# Mutating a nanobody against an Archaeoglobales clan AA aspartic protease

The target was a clan AA aspartic protease from Archaeoglobales: MKFFPLVEFPCLGIKVENAFTGKRYPESGEVVAIIDTGYEGFLMLPEDIFTQLEFSKLSMSERTLLMPDGRILKTKGTYGFVIVNDYRVDGFIETSEIGEVILGLEFLSNFRITFDFCLKRLEIDTC

The starting nanobody, numbered sequentially along its chain, was: QVQLQESGGGLVQAGGSLRLSCAASGSTSGIILMGWYRQAPGKQRELLASITFRGNPIYADSVKDRFTISRDNAKNTVYLQINSLKPEDTAVYYCNSKNTRLVENEQSYWGQGTQVTVSS

Here is the predicted structure of the unmutated complex.
């Protein structure tokens, strides 16, 4: 894995891929995902991105998540790929009313991650 | 090179069950996804289910109730369990694998297929 710039908020450039159809978002470049250790899942997507990836063609599961503010959030999703630095990682990709691209603990658990606020960089290594 | 060998097809009465197997051999360490397709006479090849190398299953919406995909890592084998078989399930069933973790140089391999025939 490589070093990534760390700004005031932990973020990561990714692509998302529907493993079934091969559809990817974005088609070129990357989308910025927020790294949020308060989210227990793998990847949360805004509904418009989730739809663009054609996940509605797949059998989906529902999840119930407890948000840090005590709200209960219901999601729907299926398995797919997150692509980081051209490397695929599979996990449960879900959507809800939240309009952000968020990577959670199920994603982070695949890696050794170092936040270096002194050097303003983020390092991701495989375990 | 990955070689895929399907087995478990045959003639089955409607309402029965069948378990298809796909054994992978060769350069299998790079496989990220294996899947089952079928093709009935005169129809397009249809993706049914896939499973990631971590064991995460993915199903087409059309087959979610009767089909179960699973894998045995020790045997490099993926299974498709088909329950409550219907005459409409009559087709050649194909195994497919995708062999690279990197987006560049992605490779895809197919088995020869196994015939499933469901009698009414």
């Amino acid at each position: 894995m490589k070093f990534f710039p760390l700004v005031e908020f932990p973020c990561l450039g990714i692509k998302v891929e529907n493993a079934f159809t091969g559809k990817r978002y974005p088609e070129s470049g990357e989308v910025v995902a927020i790294i949020d250790t308060g989210y227990e899942g793998f990847l949360m997507l805004p509904e418009d991105i989730f739809t663009q990836l054609e996940f509605s063609k797949l059998s989906m599961s529902e999840r119930t998540l407890l948000m840090p503010d005590g709200r209960i959030l219901k999601t729907k999703g299926t398995y797919g790929f997150v692509i980081v630095n051209d490397y695929r990682v599979d996990g449960f990709i879900e959507t809800s009313e939240i309009g952000e691209v968020i990577l959670g603990l199920e994603f982070l658990s695949n890696f050794r991650i170092t936040f270096d606020f002194c050097l303003k960089r983020l390092e991701i290594d495989t375990c | 090179q990955v070689q895929l060998q399907e087995s478990g097809g045959g003639l089955v009465q409607a309402g029965g069950s069948l378990r298809l197997s796909c054994a992978a051999s060769g350069s299998t360490s790079g496989i990220i996804l294996m899947g089952w397709y079928r093709q009935a006479p005169g129809k397009q090849r249809e993706l049914l289910a896939s499973i990631t190398f971590r064991g995460n299953p993915i199903y087409a919406d059309s087959v979610k109730d009767r089909f179960t995909i699973s894998r045995d890592n020790a045997k490099n084998t993926v299974y498709l369990q088909i329950n409550s078989l219907k005459p409409e399930d009559t087709a050649v069933y194909y195994c497919n694998s995708k062999n690279t973790r990197l987006v560049e140089n992605e490779q895809s391999y197919w088995g020869q297929g196994t015939q499933v025939t469901v009698s009414s």

Every structure and every effect on binding here was predicted by computation, not measured.

## Trial 1: L33->Y and N56->G

Against the starting design, the variant with L33->Y and N56->G lost heavily on predicted affinity. In CDR1, tyrosine pressed against target A19 and F81, which leucine had only grazed. In CDR2, however, glycine gave up a hydrogen bond to target D90 and most of the contact with Y79. Binder D61 also let go of target K57 and L58. These losses probably outweighed the new packing.

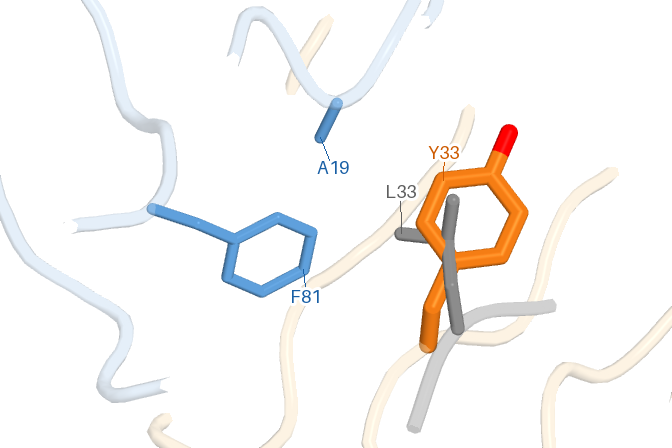
L33->Y beside target A19 and F81, with the old side chain gray, the new one orange and target residues blue. Dashes in these pictures mark polar contacts in a single prediction; the text counts only contacts that most of the models share.

## Trial 2: R101->W, V103->R and E104->N

With R101->W, V103->R and E104->N, the binder was predicted to bind far less avidly. Binder R101 and V103 had formed backbone hydrogen bonds with target R88 and D86, with the valine nestled against I83. Afterwards, none of the mutated CDR3 residues held a steady contact, and binder E106 lost its salt bridge to target R88, suggesting that the loop had peeled away.

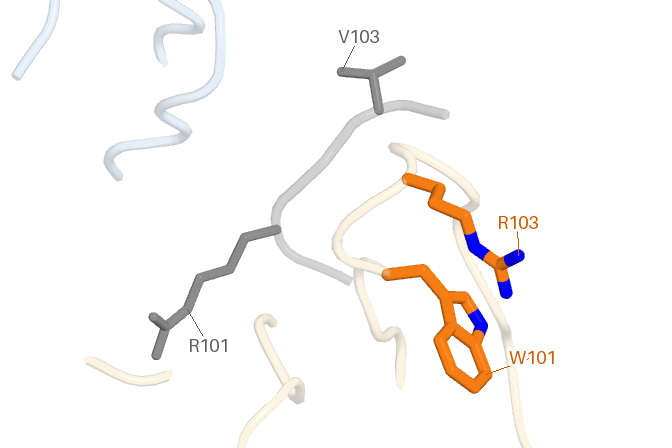
R101->W and V103->R, with the old binder laid onto the new pose.

## Trial 3: I32->L, Y59->F and L102->A

All told, the variant with I32->L, Y59->F and L102->A was modelled to bind about as before, and was not kept. Leucine retained target R88 and added F81, while alanine still met target Y87. Binder position 59 kept its hydrogen bond with target S59, a link between backbones that needs no tyrosine hydroxyl.

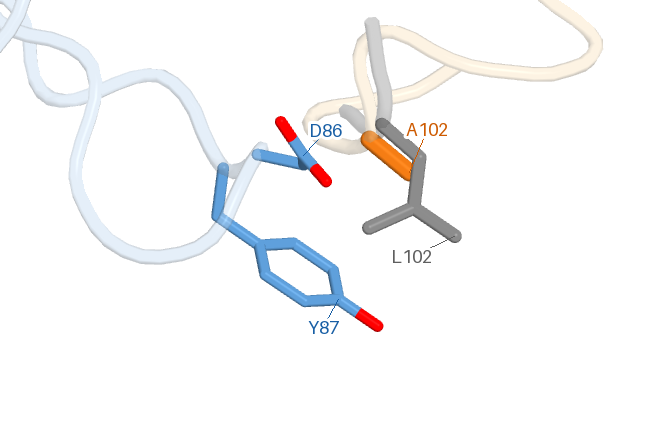
L102->A beside target D86 and Y87.

## Trial 4: I32->D, I58->Y and T100->Q

Together, I32->D, I58->Y and T100->Q were predicted to make a much poorer binder. Binder I32 had rested on target R88, which T100 brushed, and binder I58 had sat among target F20, L58 and Y79. The variant could not be placed reliably, so its contacts were unknown. Tyrosine may have crowded that hydrophobic patch, but no mutation could be singled out.

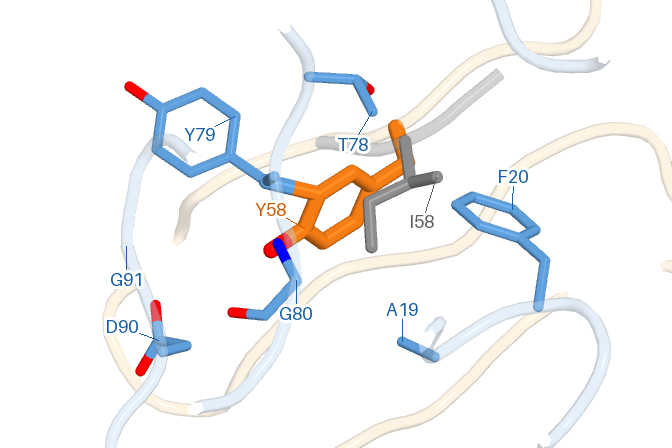
I58->Y with target residues including A19, F20, Y79 and G80.

## Trial 5: R54->Q and P57->T

R54->Q with P57->T likely tied on predicted binding, so the starting sequence remained the working design. Glutamine lost arginine's salt bridge to target D90 and hydrogen bond to N110, yet still hydrogen-bonded to D90. Threonine loosened the contact with target Y79, while binder V103 gained a hydrogen bond to target D86. A positive charge at position 54 seemed dispensable.

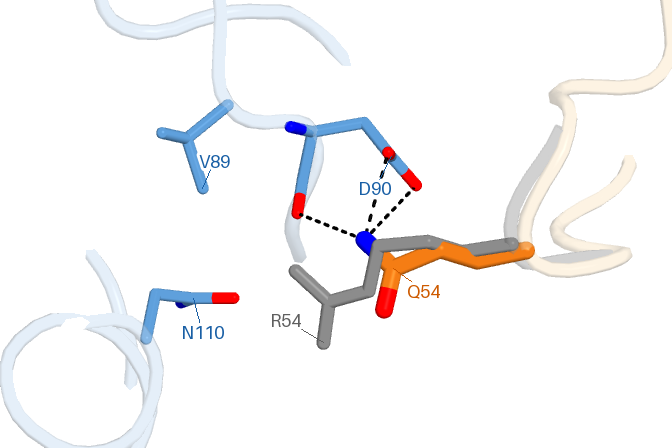
R54->Q beside target V89, D90 and N110.

## Trial 6: T28->I and Y59->T

Under T28->I and Y59->T, the predicted interface became stronger, and both entered the working design. The contacts did not explain the gain: binder position 28 had no steady partner before or after, and position 59 simply kept its backbone bond with target S59.

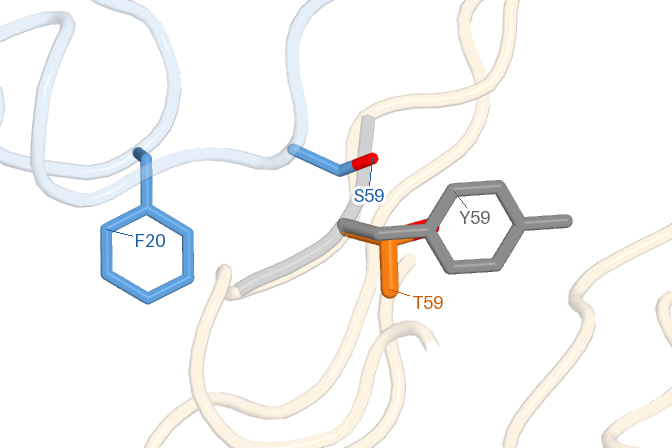
Y59->T beside target F20 and S59.

## Trial 7: I58->F, R101->D and E104->R

Against the working design, the variant with I58->F, R101->D and E104->R fell far behind on computed affinity. Binder R104 turned a like-charge approach to target D86 into a salt bridge, and binder D101 still paired with the backbone of target R88, though another hydrogen bond there vanished. Phenylalanine traded target L58 for G80, perhaps fitting less well than isoleucine. An attractive new charge pair was not enough to carry the set.

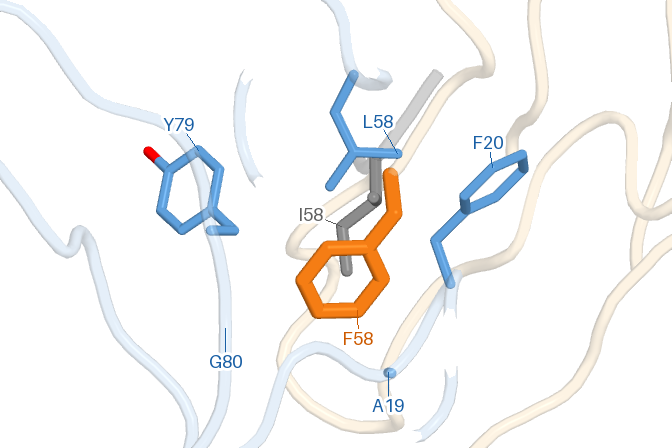
I58->F among target A19, F20, L58, Y79 and G80.

## Trial 8: I32->F and N99->V

With I32->F and N99->V, the binder was expected to bind more avidly, and both were carried forward. Phenylalanine reached target F81 as well as R88, and binder T52 regained contact with F81. An aromatic ring suits both a neighboring ring and arginine's flat, charged tip. Binder position 99 made no steady contact either way, but valine could have helped indirectly.

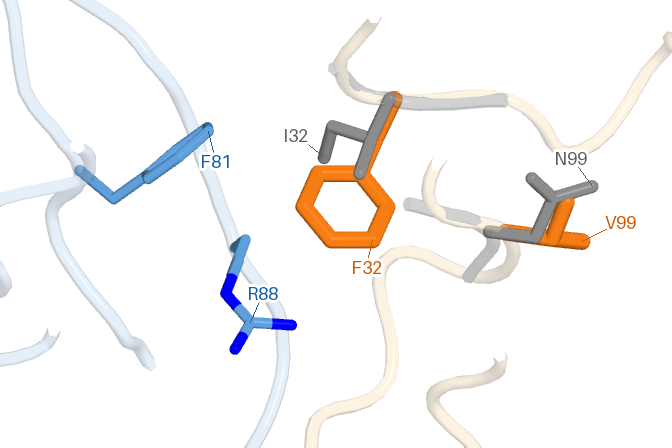
I32->F and N99->V, with target F81 and R88.

## Trial 9: F32->L, I58->V and R101->Q

Overall, the variant with F32->L, I58->V and R101->Q was computed to bind far more weakly. Leucine lost target R88, and binder K98 now lay near that arginine, bringing like charges together. Valine retained target L58 and Y79, and glutamine kept the backbone pairing while adding a hydrogen bond to target Y87. The changes around R88 offered one possible explanation.

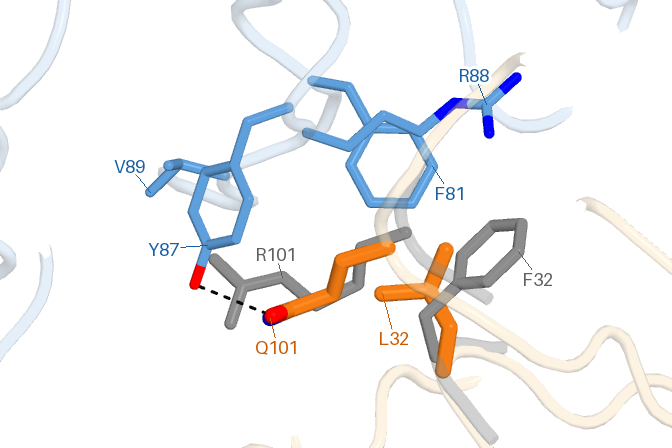
R101->Q and F32->L beside target F81, Y87, R88 and V89.

## Trial 10: F32->L and R101->W

F32->L and R101->W were predicted to leave a poorer binder than the working design. This time leucine held both target F81 and R88, while tryptophan kept the backbone bond to R88 but lost Y87. Binder L33 slipped off target F81, and binder V103 and E104 loosened their hold on target D86. The bulky indole may have unsettled CDR3, although losing the ring at position 32 could also have mattered.

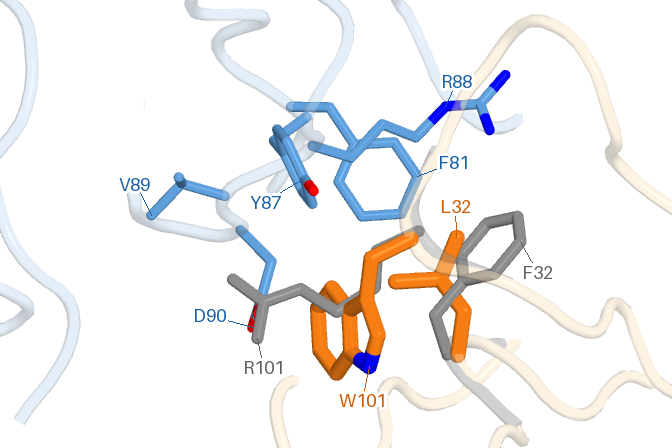
R101->W and F32->L with target residues including F81, Y87, R88 and D90.

## Trial 11: L33->M, T59->L and V103->D

L33->M, T59->L and V103->D together likely lost on modelled binding. Methionine added contact with target A19, and leucine preserved the backbone bond with target S59. Aspartate, though, abandoned valine's seat on target I83, D86 and R88, and binder R101 detached from target Y87 and R88. A carboxylate probably sat badly between hydrophobic I83 and acidic D86.

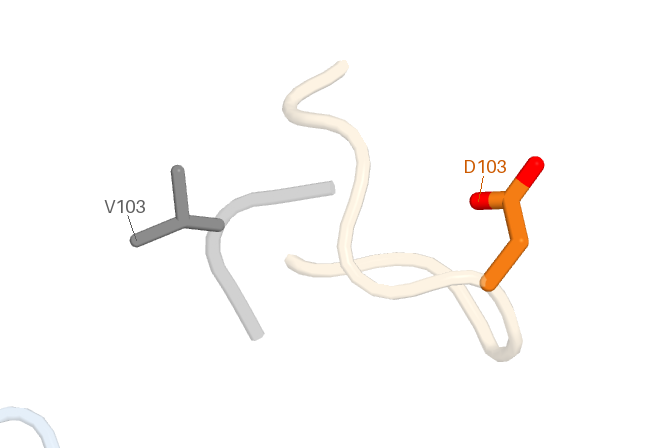
V103->D, with the old binder laid onto the new pose.

## Trial 12: F53->S, T100->S and L102->D

Under F53->S, T100->S and L102->D, the computed interface grew stronger, and this became the working design. The mutated sites themselves touched little: position 53 lost a faint contact with target D90, position 100 still skimmed R88, and position 102 drew back from Y87. Binder R101, however, gained a salt bridge to target D90. The mutations may therefore have worked by letting a neighbor settle differently.

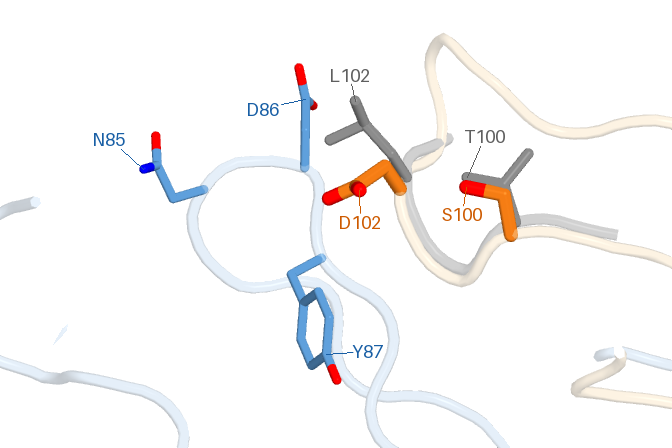
L102->D and T100->S near target N85, D86 and Y87.

## Trial 13: V103->W and E104->Y

The variant with V103->W and E104->Y lost to the working design on predicted affinity. Tryptophan reached further, to target K15, R24 and N85, but forfeited valine's backbone pairing with D86, and binder R101 lost its pairing with target R88. Tyrosine removed a negative charge near target D86, only for binder D102 to approach instead. Wider side-chain contact apparently could not replace aligned backbones.

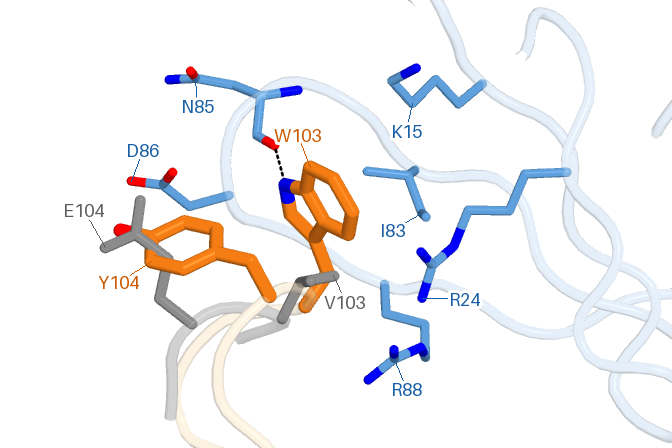
V103->W and E104->Y among target K15, R24, I83, N85, D86 and R88.

## Trial 14: F32->Y and D102->E

With F32->Y and D102->E, the binder was expected to bind much as before, and neither was adopted. Tyrosine kept the ring against target F81 and R88 and added a hydrogen bond to R88. Binder L33 and T52 lost touch with target F81, possibly cancelling any benefit. Glutamate, like aspartate, only brushed target D86 and Y87.

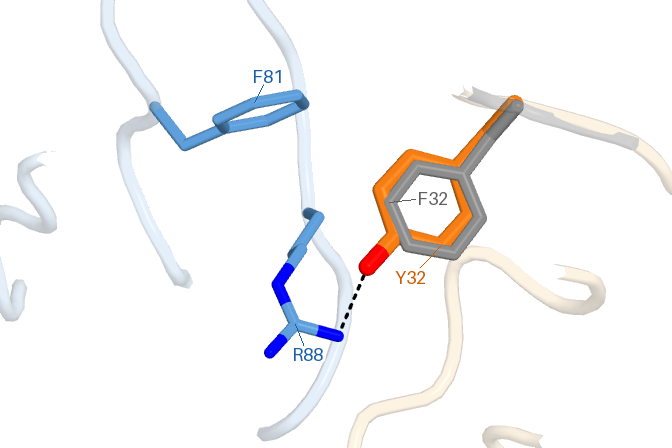
F32->Y beside target F81 and R88.

## Trial 15: L33->T, T52->S and R101->S

Taken together, L33->T, T52->S and R101->S gave weaker predicted binding. The smaller side chains at binder positions 33 and 52 both lost target F81, though S52 still hydrogen-bonded to target D90. Binder S101 kept none of arginine's contacts with target Y87, R88 and D90. New packing of binder I58 against target A19 and F20 seemed too little to compensate.

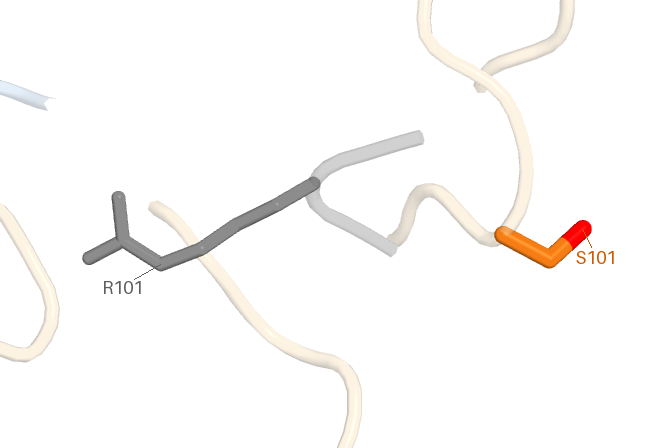
R101->S, with the old binder laid onto the new pose.

## Trial 16: T52->K and P57->L

T52->K and P57->L were predicted to yield a far poorer binder. Threonine had fitted against target F81 while hydrogen-bonding to D90, and proline had leaned on Y79. No trustworthy arrangement of the new complex emerged. Lysine's charge might suit target D90, but its length may have been too much for the site, and the loss of proline could not be judged separately.

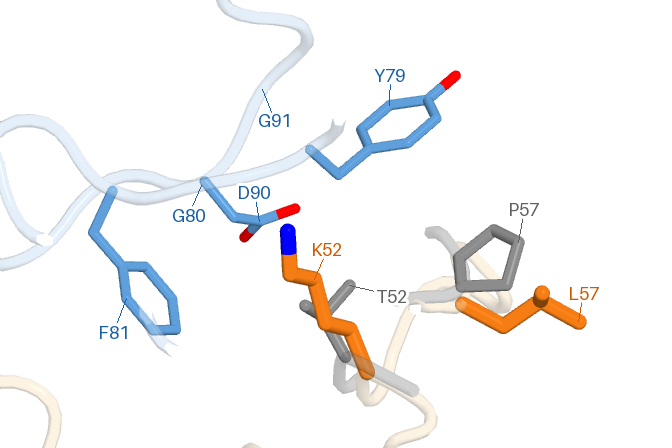
T52->K and P57->L with target Y79, G80, F81, D90 and G91.

## The final design and what the target wants

The best design came from trial 12 and was predicted to bind far better than the start. It carried T28->I, I32->F, F53->S, Y59->T, N99->V, T100->S and L102->D.

Its sequence was: QVQLQESGGGLVQAGGSLRLSCAASGSISGIFLMGWYRQAPGKQRELLASITSRGNPITADSVKDRFTISRDNAKNTVYLQINSLKPEDTAVYYCNSKVSRDVENEQSYWGQGTQVTVSS

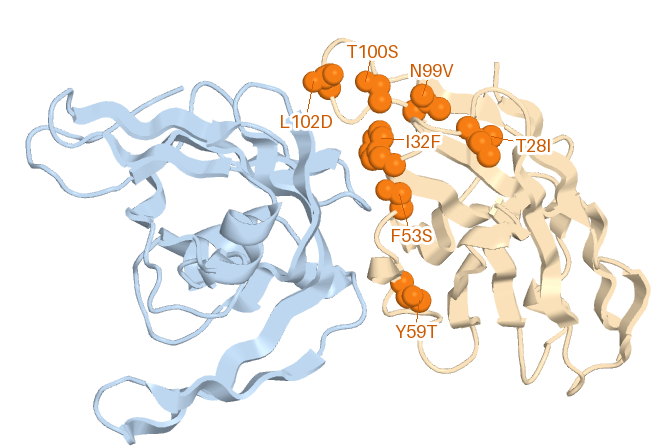
The final complex, with the target pale blue, the binder pale orange and side chains that differ from the start as orange spheres.

Because mutations always came in groups, preferences at single positions remained inferences. The predictions favored a CDR3 paired with the backbone of target D86 and R88, with arginine at binder position 101 reaching target Y87 and D90, and a compact hydrophobic valine at 103 against target I83. They also favored an aromatic ring at binder position 32, against target F81 and R88, with binder L33 alongside and E106 forming a salt bridge to R88.

In CDR2, the favored designs kept small polar T52 and N56 and a hydrogen-bond donor at 54, all facing target D90, with binder P57 and I58 against target Y79. Binder T59 and D61 bonded to the backbone of target S59 and K57, while framework L47 and A60 covered target F20.

The predictions went against sets that replaced binder R101 or I58, put charge or bulk at 103, lengthened 52 or removed the side chain at 56. Above all, they favored preserving the CDR3 backbone pairing over adding side-chain contacts at its expense.